# A minibinder against a Parabacteroides AraC family regulator

The starting design is a helical, 66-residue minibinder that lays its first and third helices against an AraC family transcriptional regulator from Parabacteroides. Every structure and every effect on binding described here comes from computation, not experiment.

Target: MSIRYAKSRLSEEEMERNCEKIQSFLRYSDDYKNPNLCIWDISRATGITPAAISQSLNRFLKQNFFDVVNSRRLEEVKRILLSDNTSSFTIESVASDCGFRSRSTFYTAFNKLEGTSPAKWLKVALKTNKANKQIPPGG

Starting design: DEELENDIYDAFQILQSIFFANPDVEFGKILLKILKKFLKYVKNPSHRRQIRRLQRYIRRYLRKNA

This is the structural model for those sequences.
């Protein structure tokens, strides 16, 4: 008799371990840049079923799969936008390269994370970098 | 409309995650109807394959639990 129809029996320790595996996969591979990355790809890479992935992220991190992947994508967008090589790229092209297929999803996710638009955020961040380059020498 | 198709596929990924986190017979029945409608708008073959994969998963779930 198969008993896998009931609610998940994952312990908090199992959920924490699952979240660590998922976050490690996203941190140490470039798969998040694939706009078609799906829960089955992560399931295959980690050995965790899609149900366990979703339950672990939801209960332990209070996030869904979509939020977790997009958060990783946003980290990379911010890193690229602040790099010395940004002059030839638009914000939207960087977002697309990092795996966002939808402009609305990108802007919504960015605003949720930073509380402002990507353009306003970048303007402030570049002023901070310019000010840091003018740090006077110590006495 | 490419932006509409992308938005629909993003909604699909969210609904998939919700179903996997808390499988439910009534939600499964509703979700099958929603996915059928999504397939009318989604043209990308890879996206369509993922939507049909979830439909098969839900149908197996319903056979075992309904």
């Amino acid at each position: 008799m198969s008993i896998r129809y009931a609610k998940s029996r994952l312990s908090e320790e199992e959920m924490e371990r699952n979240c660590e595996k998922i976050q490690s996969f996203l941190r140490y591979s470039d798969d998040y840049k694939n706009p078609n990355l799906c829960i089955w790809d992560i399931s295959r890479a980690t050995g965790i079923t899609p149900a366990a992935i979703s339950q672990s992220l939801n209960r332990f991190l209070k996030q869904n799969f979509f939020d977790v992947v997009n958060s990783r994508r946003l980290e990379e967008v911010k890193r690229i936008l602040l790099s010395d090589n940004t002059s030839s790229f638009t914000i939207e092209s960087v977002a697309s390269d990092c795996g966002f297929r939808s402009r609305s999803t990108f802007y919504t996710a960015f605003n949720k994370l930073e509380g402002t638009s990507p353009a306003k955020w970048l303007k402030v961040a570049l002023k901070t970098n310019k000010a840091n380059k003018q740090i006077p020498p110590g006495g | 409309d490419e932006e509409l198709e992308n938005d629909i596929y993003d909604a699909f990924q969210i609904l998939q995650s919700i179903f996997f986190a808390n499988p439910d017979v009534e939600f499964g029945k509703i979700l099958l109807k929603i996915l059928k409608k999504f397939l009318k708008y989604v043209k990308n073959p890879s996206h369509r394959r993922q939507i049909r994969r979830l439909q098969r998963y839900i149908r197996r779930y319903l056979r075992k639990n309904a």

Along the binder's first helix, Asn6, Asp7, Tyr9 and Asp10 meet the target's stretch from Arg101 to Thr105. Further on, binder Ile14 rests against target Phe66, and binder Phe20 against target Ile39, Trp40, Pro50 and Ala51. The third helix reaches target Asn36, Cys38 and Trp40. Each trial alters the running best and is compared with it.

## The first helix and its partners

Trial 1. Does D7Q/F20H make the binder–target association less stable?

Prediction: Yes, it becomes less stable. Binder Asp7 had hydrogen-bonded to target Ser102 and Ser104, while Phe20 covered a largely nonpolar patch. The variant has no reliable pose, so its contacts are unknown, and neither substitution can be singled out.

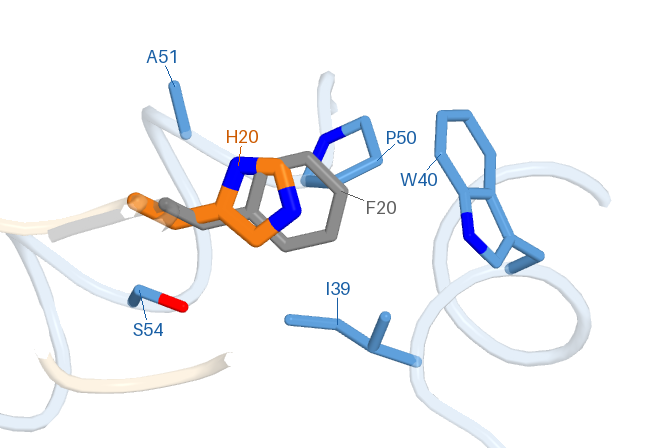
F20H beside target Ile39, Trp40, Pro50 and Ala51, with the old side chain gray, the new one orange and target residues blue. Dashes in these pictures mark polar contacts in a single prediction; the text follows the consensus of the predictions, so the two can differ.

Trial 2. Is F20R/Q50L worth pursuing for binding?

Prediction: No, it binds far worse. Again the model cannot place the binder with confidence. A charged arginine plausibly suits Phe20's nonpolar patch poorly, but binder Gln50, which lay against target Cys38, changes too.

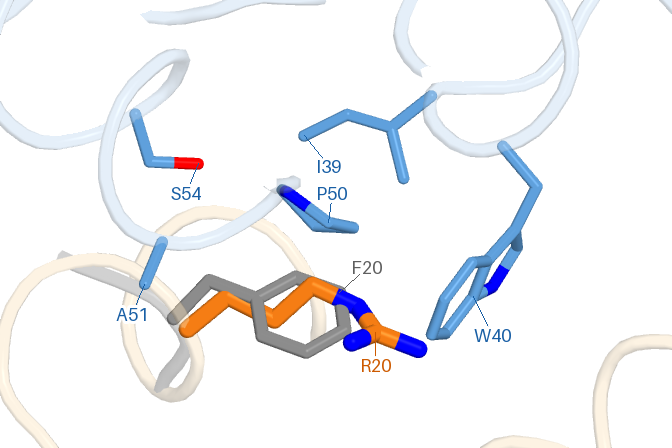
F20R, laid onto the earlier design's pose, near target Ile39, Trp40, Pro50 and Ala51.

Trial 3. Suppose Q13E were present. Would the design become a poorer binder?

Prediction: No, a far better one. Binder Gln13 only grazed target Leu37, Phe65, Phe66 and Arg101. Glutamate, similar in size but negative, settles against Phe66 and forms a salt bridge with Arg101, the likely source of the gain. Binder Glu3 also gains a hydrogen bond to the backbone of target Arg103, though Asp7 loses its bond to target Ser104. Q13E enters the running best.

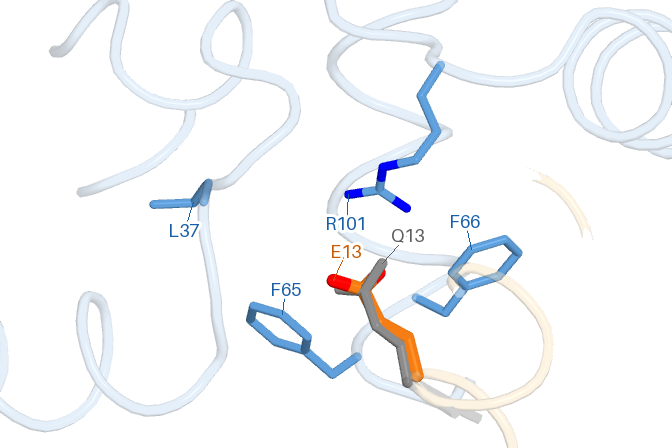
Q13E among target Leu37, Phe65, Phe66 and Arg101.

## Around the target's Asn36 and Arg101

Trial 4. Is it true that S46E would leave binding unaffected?

Prediction: Yes, essentially unaffected. Binder Ser46, on the third helix, had no lasting contact. The longer glutamate touches target Asn36 without a hydrogen bond, which apparently adds little. Serine stays.

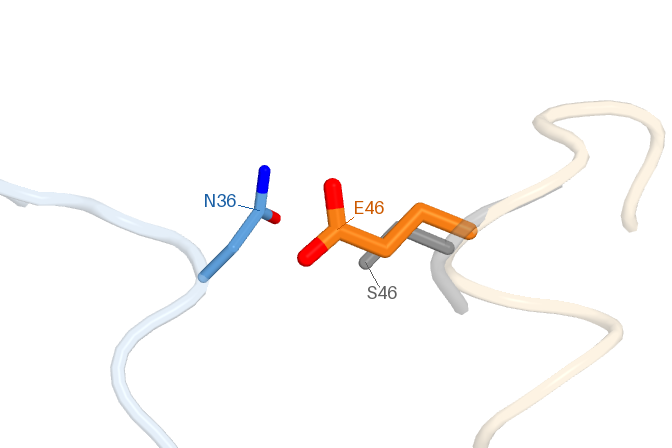
S46E beside target Asn36.

Trial 5. Up, down or flat: binding after H47L?

Prediction: Down, sharply. Binder His47 hydrogen-bonded to target Asn36; a leucine side chain cannot, and it makes no stable contact. Binder Asp10 also loses its salt bridge to target Arg101, suggesting that His47 helps seat the whole binder.

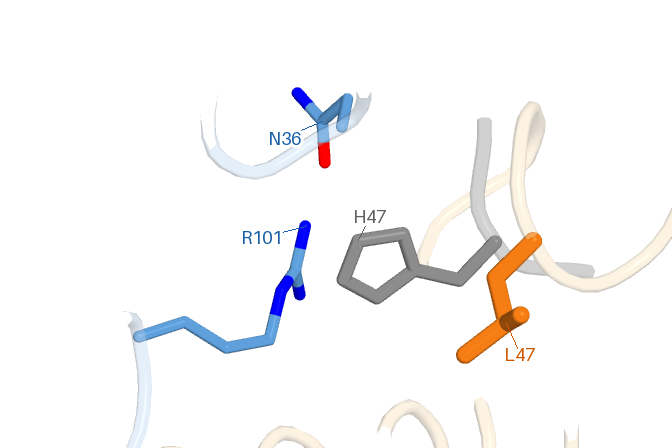
H47L with target Asn36 and Arg101.

Trial 6. Does D7A make the association less stable?

Prediction: Yes, stability falls. Alanine lacks the carboxylate that accepted a hydrogen bond from target Ser102, and neighboring binder Asn6 slips off that serine too. The loss probably reflects a looser hold on this target loop.

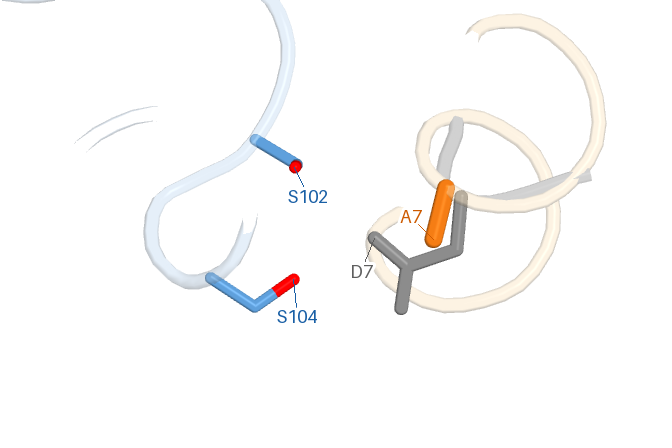
D7A near target Ser102 and Ser104.

Trial 7. Is D10E worth pursuing for binding?

Prediction: No, it binds much worse. Binder Asp10 formed a salt bridge with target Arg101 and a hydrogen bond with target Thr105. Glutamate keeps only the contact with target Phe66, while binder Asp7 and Ile14 lose their contacts too. The charge is unchanged, so the extra methylene seems to put the carboxylate out of position.

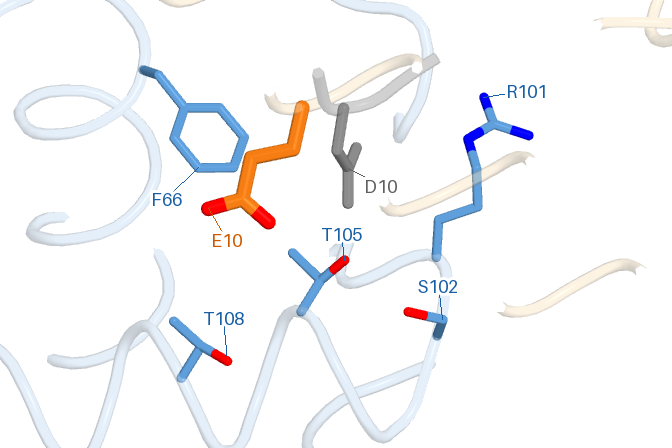
D10E among target Phe66, Arg101, Ser102 and Thr105.

## The third helix and the loop after the first

Trial 8. Suppose R53Q were present. Would the design become a poorer binder?

Prediction: Yes, a poorer one. At binder position 53, arginine and glutamine both lie against target Trp40, so the contacts do not explain the drop. Arginine's positive charge may interact more favorably with the aromatic ring.

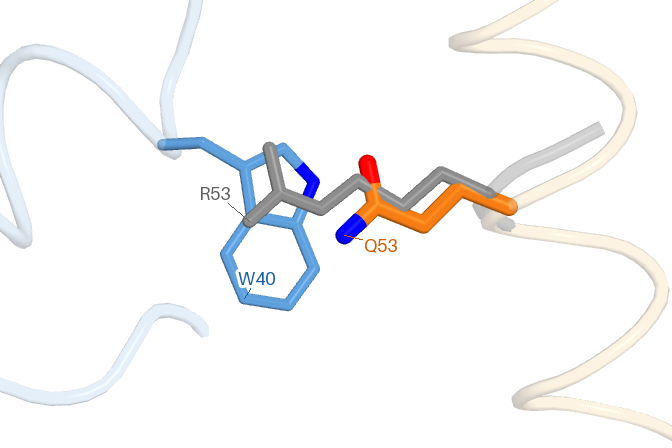
R53Q against target Trp40.

Trial 9. Is it true that H47S/R53Y would leave binding unaffected?

Prediction: No, binding would drop steeply. Binder Tyr53 still meets target Trp40, but the short Ser47 loses the hydrogen bond to target Asn36. Binder Glu13's salt bridge to target Arg101 also disappears. This echoes H47L, though the tyrosine may share responsibility.

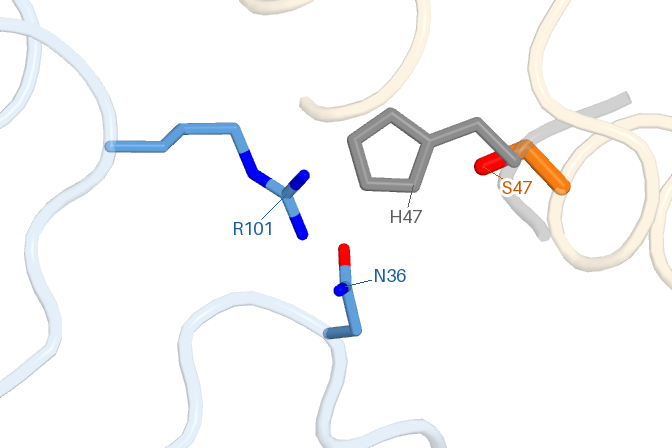
H47S with target Asn36 and Arg101.

Trial 10. Up, down or flat: binding after P23L?

Prediction: Up. Binder Pro23, in the loop after the first helix, made no consistent contact. Leucine brushes target Ala51 and Gln55. So light a touch is an uncertain explanation, and a more flexible loop may also help. P23L is carried forward.

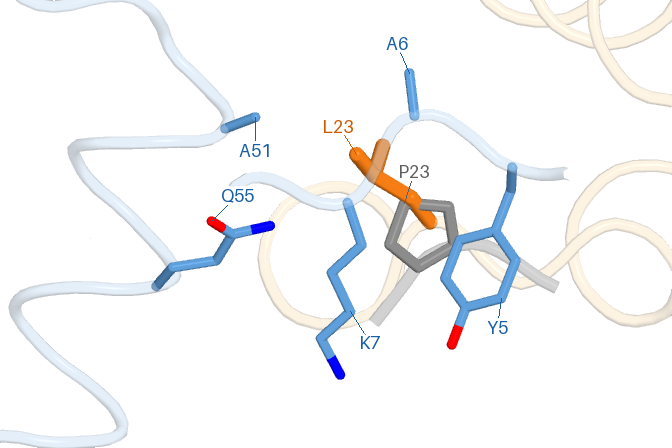
P23L near target Ala51 and Gln55.

## Along the first helix and into the second

Trial 11. With Leu23 in place, does D10E make the association less stable?

Prediction: Yes, far less stable. Binder Glu10 again touches target Phe66 but misses target Arg101 and Thr105, and binder Glu3, Asn6 and Asp7 lose their hydrogen bonds. The shorter acid appears to support this whole network.

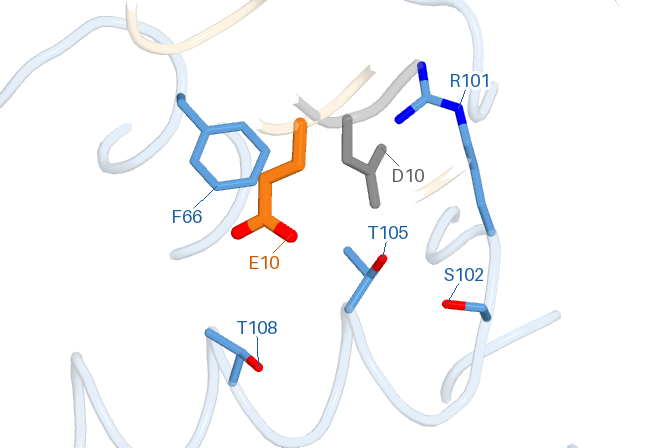
D10E with target Phe66, Arg101, Ser102 and Thr105.

Trial 12. Is Q16I worth pursuing for binding?

Prediction: No, it binds far worse. Binder Gln16 skimmed target Ile39 and Trp40, whereas isoleucine sits against Ile39. That added nonpolar contact does not explain the loss; perhaps a side chain branched so near the backbone fits awkwardly here.

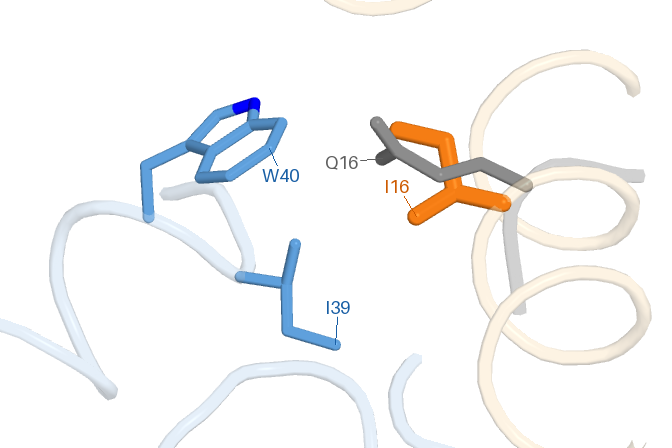
Q16I beside target Ile39 and Trp40.

Trial 13. Suppose Y9S/Y61F were present. Would the design become a poorer binder?

Prediction: Yes, a much poorer one. Binder Ser9 still touches target Arg101, as tyrosine did, but binder Glu13 loses its salt bridge to that arginine. A ring at position 9 may hold Arg101 in place. Binder position 61 stays out of steady contact, although its substitution could still contribute.

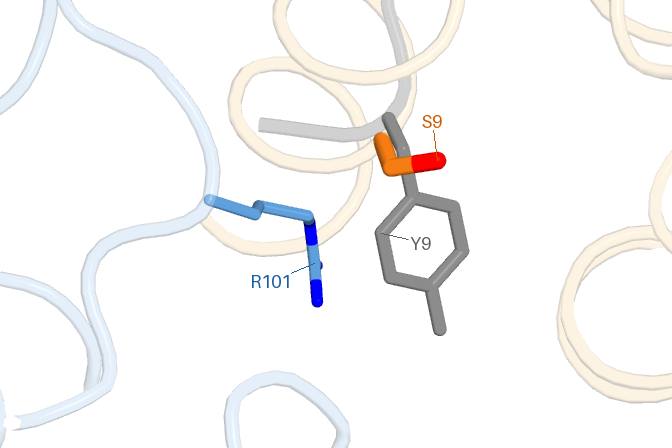
Y9S beside target Arg101.

Trial 14. Is it true that V25I would leave binding unaffected?

Prediction: Yes, it is about the same. At binder position 25, in the second helix, neither side chain keeps in contact with the target, so the extra carbon presumably has little to do. Valine stays.

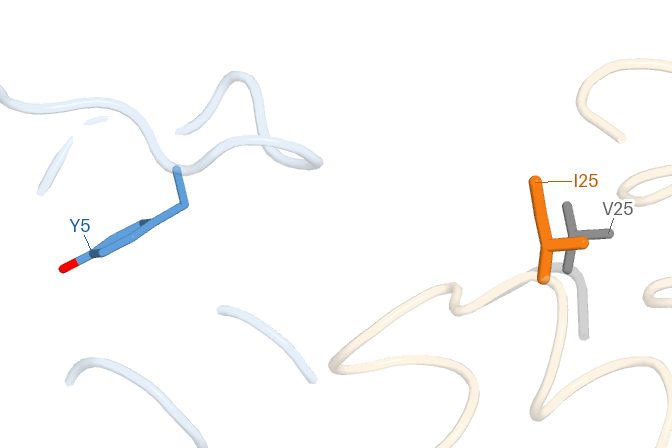
V25I with target Tyr5.

Trial 15. Up, down or flat: binding after E13Q/F20L?

Prediction: Far down. Binder Gln13 gives up the salt bridge to target Arg101, undoing the gain of trial 3. Binder Leu20 keeps target Ile39 and Pro50 but loses Trp40 and Ala51, at a cost that cannot be separated out. New hydrogen bonds from binder Gln16 and Ser17 evidently do not compensate.

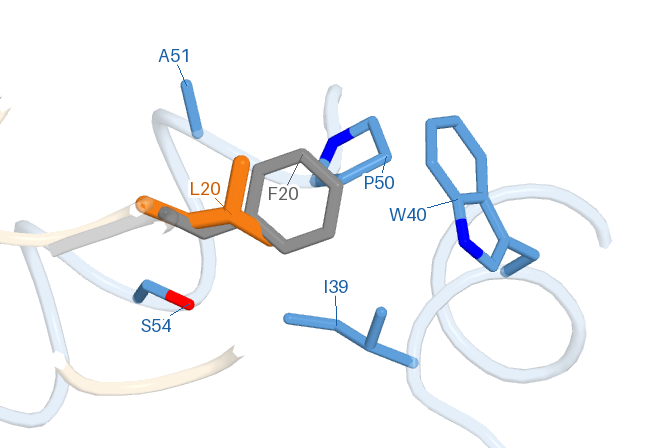
F20L among target Ile39, Trp40, Pro50 and Ala51.

Trial 16. Does Y9H/S17D make the association less stable?

Prediction: No, it becomes more stable. Binder His9 keeps a ring against target Arg101. Binder Ser17 merely lay against target Asn64, whereas aspartate also hydrogen-bonds to target Ser54, Asn58 and the backbone of Phe65. These polar groups suit a carboxylate and plausibly explain the gain, though neither substitution is tested alone. Both are kept.

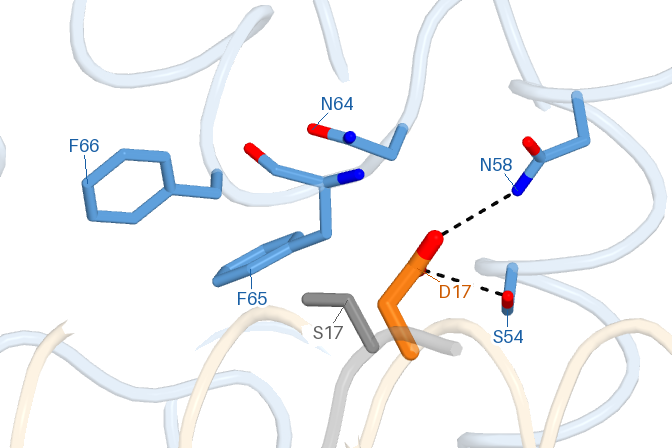
S17D among target Ser54, Asn58, Asn64 and Phe65.

## What this target wants

The overall best design carries Y9H/Q13E/S17D/P23L. It has a confidently modelled interface and is predicted to bind far better than the start.

Final design: DEELENDIHDAFEILQDIFFANLDVEFGKILLKILKKFLKYVKNPSHRRQIRRLQRYIRRYLRKNA

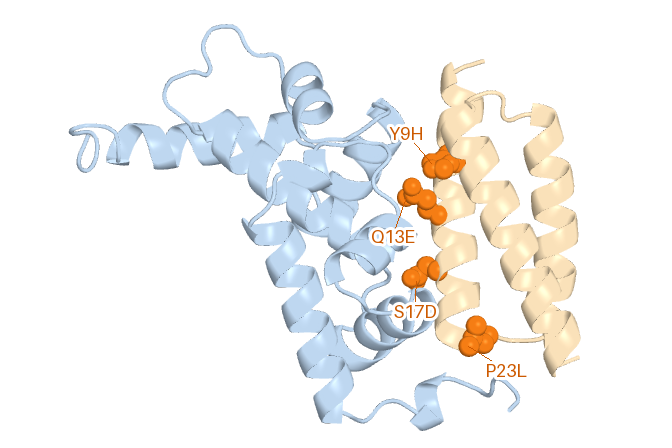
The final complex, with the target pale blue, the binder pale orange and the side chains that differ from the start as orange spheres.

The predictions favor acids of the right length along the binder's first helix: aspartate at 10 and glutamate at 13 for target Arg101, aspartate at 7 near target Ser102, and probably aspartate at 17 for target Ser54 and Asn58. They also favor His47 for its hydrogen bond to target Asn36, Arg53 against target Trp40, and Leu23 beside target Ala51. A ring at binder position 9 and Phe20 on the target's nonpolar patch look useful, though that evidence comes only from paired substitutions.

The modelled results argue against lengthening binder Asp10, neutralizing Asp7 or Glu13, replacing His47 with leucine, or putting isoleucine at 16. The substitutions tried at binder positions 25 and 46 make little predicted difference.